# A nanobody against a teleost BTB domain-containing protein

Target sequence: MRTHPSVASAHAVALLRKLNIQRMEGKFCDCVIRQYLNPGKLYLAHKSVLAASSPVLASLLPSKSVLLELQFPSTTKEVLGSLLEFIYTGILPPADQDDSLLSAATYLQIEELQQALSNITTIYNCDTVEGCVNTSHCFQRGDR

Starting nanobody: EVQLVESGGGLVQAGGSLRLSCVASGITIGDRAMAWYRQPPGNERDWVATINKDRFMSADSVKGRFTVSRDNAKNTLYLQMNSLEPEDTATYYCWDNENEIWGQGTLVTVSS

The predicted pose of the binder on its target:
């Protein structure tokens, strides 16, 4: 068996994009998600993808229930849609959601999203700023 | 302007059946994600069922008793309710998930 790393990565991206198309079309979805701050808006998803992305979601997804209600410590109503886009595509939403998105990612233990949001501070070279003890503060200073 | 108008509510005995209609205007419902919600007296609106393209899903409390369908020629979403129970008493709302628009609601009362 022979695998090239760039082929394996391209395969993973292609598969996730196909799953995202299925999600947007409602095909093979077995989960309906809503959050407290936007209770009318429904999001369809695949339980297997959610559980693979989040140990917390894995523990919350009962085998018999279609509806998953989430209450984040966040106040933004867009956070669930942004989480699902990241889970399925790896694409970060616009930066104005970063604080709410980090809170939700921390709550749900979505490590890849936590890392992606934290890695933004390395662009501003926070390691060279004396007294920088919080990468979120480095984000705020680096924007300038 | 987009409007959703529900109809078909009324008083029914436990064990009975009702079919609710939601007629859309200003949009074509086509394959878009649509849903039914209900609001029992003194409670918040609760999800009942969703249809998206080819598939419908429903809450556990109504699974096997309620079905969702649509007739694109009439631009109408339906909720067929069978084996009704007093706990099904609520105002039923149609929801267009894409435009985030509610209908006006239709009252269903299930007597024991």
């Amino acid at each position: 068996m022979r695998t090239h790393p760039s082929v394996a990565s391209a395969h993973a991206v292609a598969l996730l994009r196909k799953l995202n198309i299925q999600r947007m079309e409602g095909k093979f979805c077995d989960c309906v998600i809503r959050q407290y701050l936007n209770p009318g808006k429904l999001y369809l998803a695949h339980k297997s993808v959610l559980a693979a992305s989040s140990p917390v979601l894995a523990s919350l997804l009962p085998s018999k229930s279609v509806l998953l209600e989430l209450q984040f410590p966040s106040t933004t109503k867009e956070v669930l849609g942004s989480l699902l886009e990241f889970i399925y595509t790896g694409i970060l939403p616009p930066a104005d959601q970063d604080d709410s998105l980090l809170s939700a990612a921390t709550y749900l233990q979505i490590e890849e999203l936590q890392q992606a949001l934290s890695n933004i501070t390395t662009i501003y070279n926070c390691d060279t700023v004396e007294g920088c003890v919080n990468t979120s503060h480095c984000f705020q200073r680096g924007d300038r | 302007e987009v409007q959703l108008v529900e109809s078909g509510g009324g008083l029914v005995q436990a064990g009975g059946s009702l079919r609710l209609s939601c007629v859309a205007s200003g949009i074509t419902i086509g394959d878009r994600a649509m849903a039914w919600y209900r609001q029992p007296p003194g409670n918040e609106r609760d999800w009942v069922a969703t249809i998206n393209k080819d598939r419908f899903m429903s809450a556990d409390s109504v699974k096997g008793r309620f079905t969702v369908s649509r007739d694109n020629a009439k631009n109408t979403l339906y909720l067929q309710m069978n084996s009704l129970e007093p706990e099904d008493t609520a105002t039923y709302y149609c929801w267009d998930n894409e435009n985030e628009i509610w209908g006006q609601g239709t009252l269903v009362t299930v007597s024991s």

The site on this BTB domain-containing protein spanned target residues M24–C29, strand residues V32, R34, L44 and L67, the N38–L42 loop, and S65 and V66. Numbering is sequential along each chain, not by an antibody scheme. All structures, and every gain or loss of binding, were computed rather than measured.

## CDR2, CDR1 and the surface around L44

In the first trial, the binder mutation S58I sharply reduced predicted binding relative to the starting baseline. This CDR2 serine had only grazed target V66, and the mutant could not be placed reliably. So slight a contact did not explain the loss.

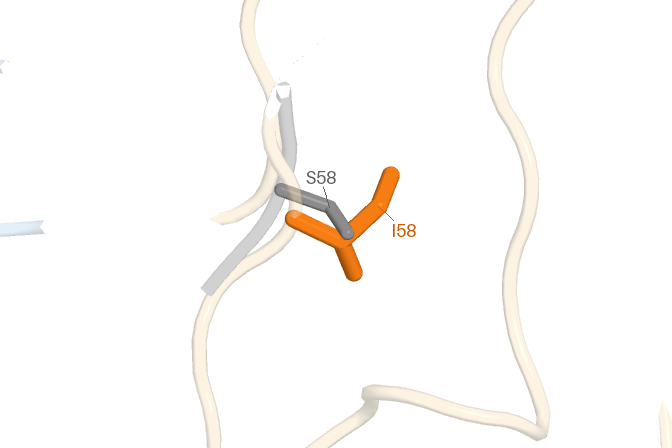
Binder S58I, with the old side chain gray and the new one orange; target residues, blue in these close-ups, are too distant to appear. Here and below, any dashes link polar atoms that lie close in one sampled model; the text goes by what most predictions agree on, which may be fewer bonds.

Predicted affinity following M57L, also in CDR2, fell steeply. Methionine had lain against target C29, D30, V32, L44 and V66, whereas leucine gave no dependable model of the complex. Its shorter, branched side chain may have been unable to span that surface.

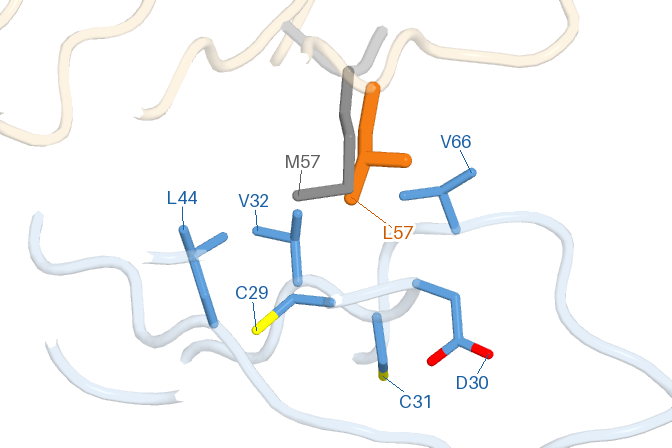
M57L with target C29–V32, L44 and V66.

The next trial, M57W, greatly improved predicted affinity and became the baseline. Tryptophan kept the contacts with target V32, L44 and V66, gave up D30, reached G26 and hydrogen-bonded to the C29 backbone. A broad ring with an NH donor probably suited this hydrophobic patch bordered by exposed backbone.

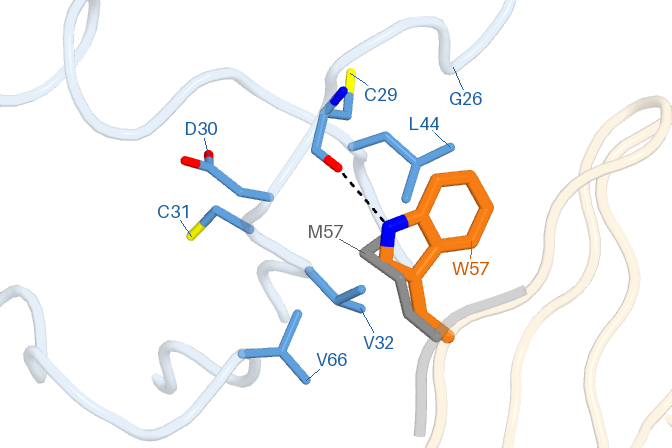
M57W with target G26, C29–V32, L44 and V66.

When introduced into CDR1, A33L improved modelled binding and was carried forward. Alanine had made no lasting contact, but leucine reached target L44, plausibly adding hydrophobic burial. Binder N52 left L44 and bonded to the target E25 backbone, while binder R55 bonded to that of C29.

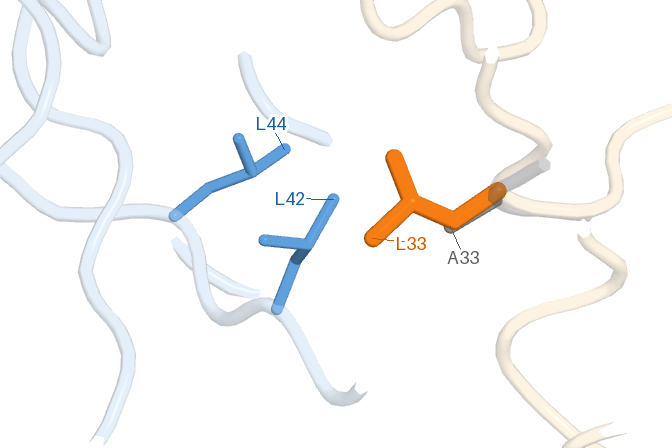
A33L with target L42 and L44.

## CDR2 and the M24–C29 edge

In this binder, R55E left predicted binding about the same, and the baseline stood. Glutamate lost the hydrogen bond to target C29 and only brushed G26, K27 and F28. Binder N52 and K53 regained packing on target L44 and E25, respectively, perhaps compensating.

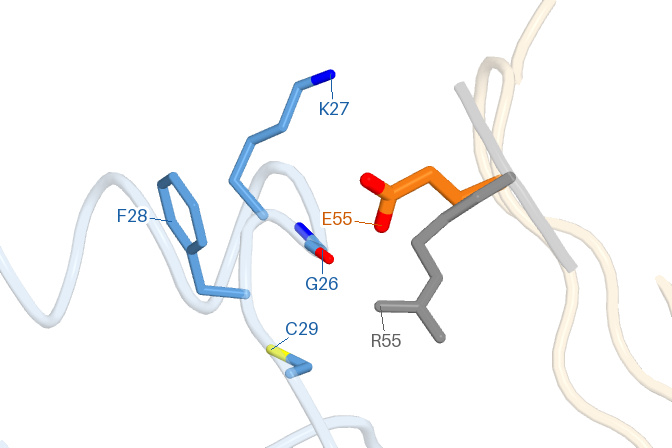
R55E with target G26–C29.

Predicted affinity following N52K/D54E/S58Y increased, making this the baseline. Binder K52 exchanged the asparagine's bond to the target E25 backbone for one to M24, and its long chain rested on E25 and L44. E54 lost the aspartate's salt bridge to target K27, and Y58, like serine, scarcely met V66. Binder K53 formed a salt bridge with target E25, and framework R45 gained a backbone hydrogen bond to target R34. Lysines near the acidic E25 may have helped, but no mutation was tested alone.

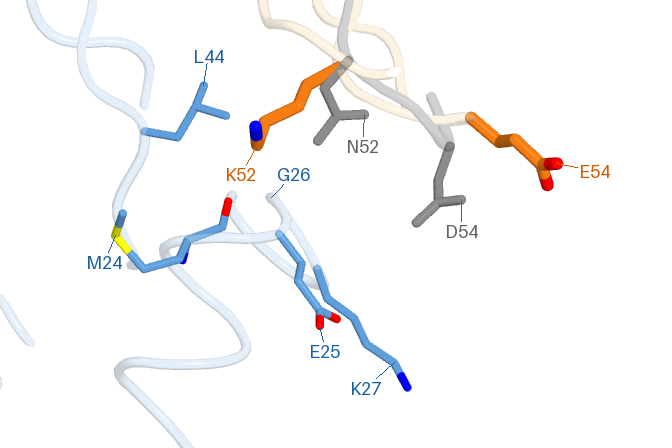
N52K and D54E with target M24–K27 and L44.

With R55L, predicted affinity was roughly maintained, and the baseline was unchanged. Arginine had by now settled against target G26 and K27, close to the lysine's like charge. Leucine touched only G26, and binder K52 lost its hold on target M24 and L44. Relieving the repulsion brought no net benefit.

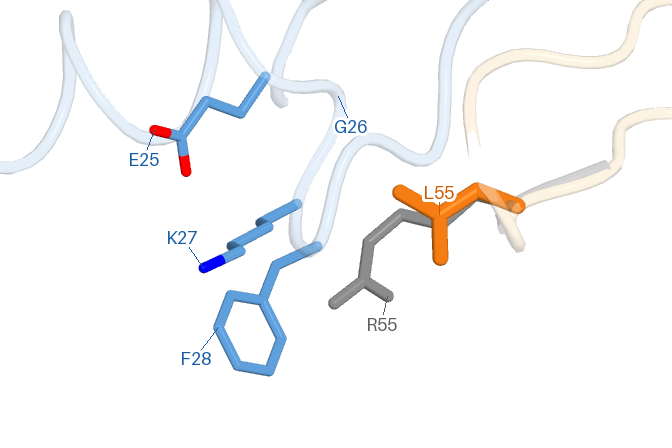
R55L with target E25–F28.

## CDR1, CDR3 and the G40–L44 stretch

When introduced into the baseline, L33D severely impaired modelled binding. Leucine had covered target L42 and L44, while aspartate held no stable contact. A short, charged side chain was probably a poor partner for those leucines. The bond from binder R45 to target R34 also disappeared.

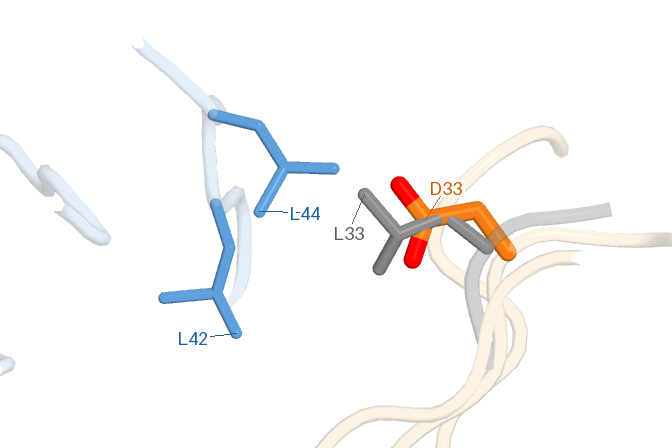
L33D with target L42 and L44.

In this binder, the CDR3 mutation N97Y greatly reduced predicted binding. Asparagine had nestled against target K41 and L42, bonding through its own backbone to K41 and also to the backbone of L42. Tyrosine yielded no credible complex, suggesting that a bulky ring disrupted this close polar fit.

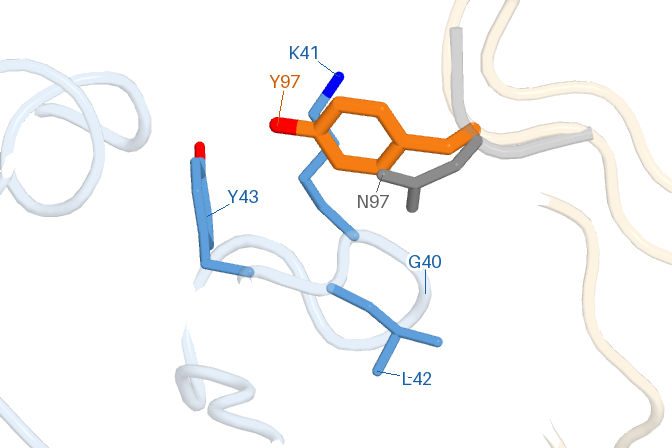
N97Y, laid onto the earlier design's pose, with target G40–Y43.

Predicted affinity following T50V/R55T/E98G decreased. Binder positions 50 and 98 only skimmed target L42 and K41, respectively, both before and after, while T55 lost the arginine's packing and barely reached G26. Elsewhere, binder L33 lost target L42, W47 lost V32 and R45 lost R34, although D46 gained a salt bridge to R34. Looser hydrophobic packing may have been the cost, but it could not be assigned to one mutation.

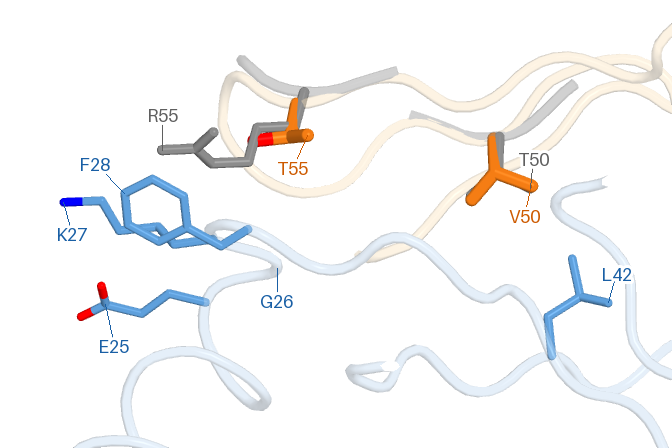
R55T and T50V with target E25–F28 and L42.

The trial of Y58H/N97Y/E98W gave much worse predicted affinity and no reliable placement. Binder Y58 and E98 had been marginal contacts for target V66 and K41. Since N97Y had been very damaging alone, it could have accounted for the result.

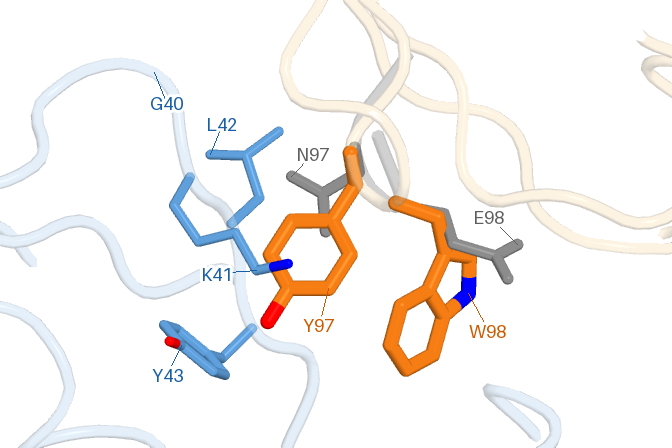
N97Y and E98W, laid onto the earlier design's pose, with target G40–Y43.

When introduced together, L33V/A35W/N97W strongly impaired modelled binding, leaving the binder's position uncertain. All three original residues had faced target L42, A35 only lightly. Valine shortened a packing side chain, and the tryptophans may have crowded the loop, but these effects were not separated.

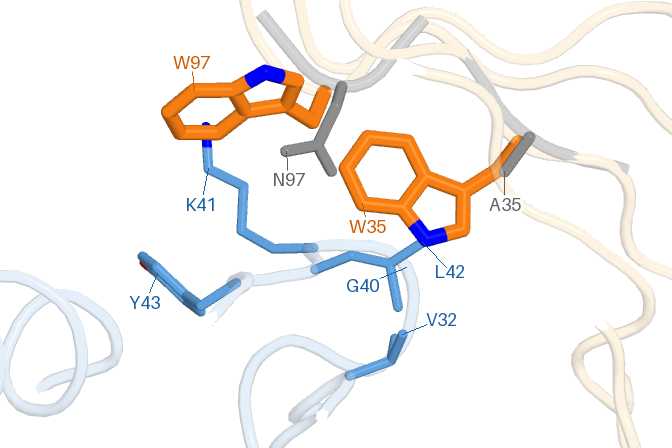
N97W and A35W, laid onto the earlier design's pose, with target V32 and G40–Y43.

In this binder, L33Y/W57S/N97Y sharply reduced predicted binding, again without a trustworthy complex. It replaced the leucine over target L42 and L44, removed the ring that had covered V32 and bonded to C29, and repeated N97Y. The individual costs of L33Y and W57S remained unknown.

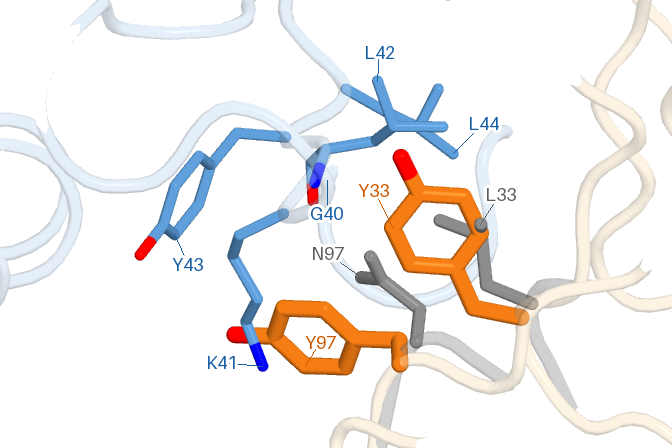
N97Y and L33Y, laid onto the earlier design's pose, with target G40–L44.

## Around target K27 and K41

Predicted affinity following R55G stayed about level, and the baseline was kept. Glycine gave up the arginine's contacts with target G26 and K27, and binder R45 lost its bond to target R34. Together with R55E and R55L, this suggested that the side chain at 55 contributed little overall.

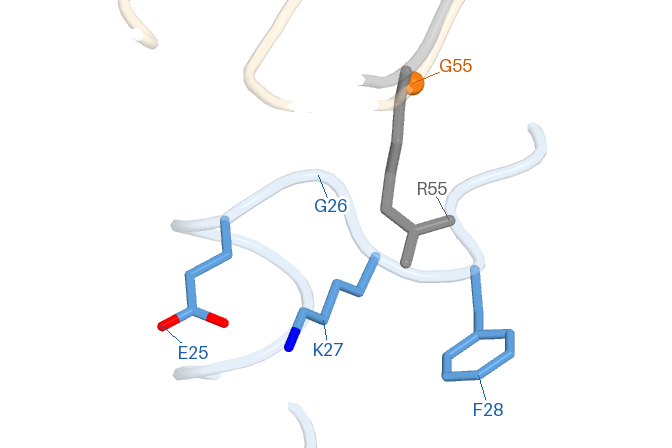
R55G with target E25–F28.

With T50Q/R55Q/E100N, predicted affinity worsened greatly, and no convincing complex emerged. Binder E100, in CDR3, had formed a salt bridge with target K41 that neutral asparagine could not reproduce. Glutamine also added length at 50, beside target L42. Given the tolerance at 55, either seemed a likelier cause than R55Q, though neither was isolated.

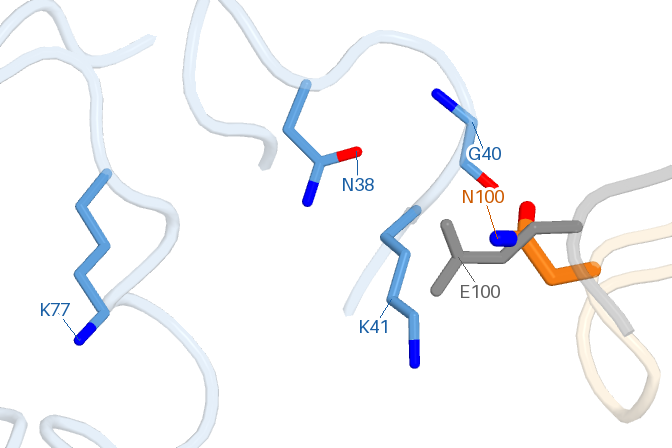
E100N with target N38, G40, K41 and K77.

## The interface as a whole

The best design carried A33L/N52K/D54E/M57W/S58Y. Its interface was modelled with confidence, and its predicted binding was far better than at the start.

Final sequence: EVQLVESGGGLVQAGGSLRLSCVASGITIGDRLMAWYRQPPGNERDWVATIKKERFWYADSVKGRFTVSRDNAKNTLYLQMNSLEPEDTATYYCWDNENEIWGQGTLVTVSS

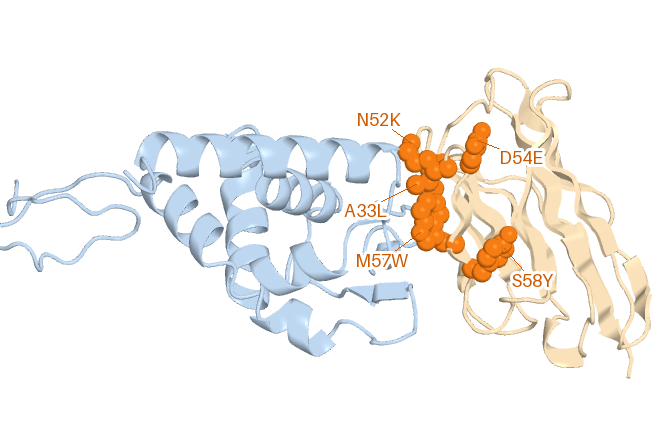
The final complex, with the target pale blue, the binder pale orange and the changed side chains as orange spheres.

The predictions favored hydrophobic cover for target V32, L42 and L44, together with hydrogen bonds to the neighboring backbone. On the binder, that meant tryptophan at 57, leucine at 33 and a compact, polar asparagine at 97. Binder Y37, W47, W95 and W102 supplied further aromatic packing, though they were never varied. Lysines at 52 and 53 near target E25, and glutamate at 100 against target K41, fitted the local charges, without being tested singly. Position 55 accepted very different side chains. The predictions argued against aspartate at 33, leucine at 57, isoleucine at 58 and a bulky aromatic at 97.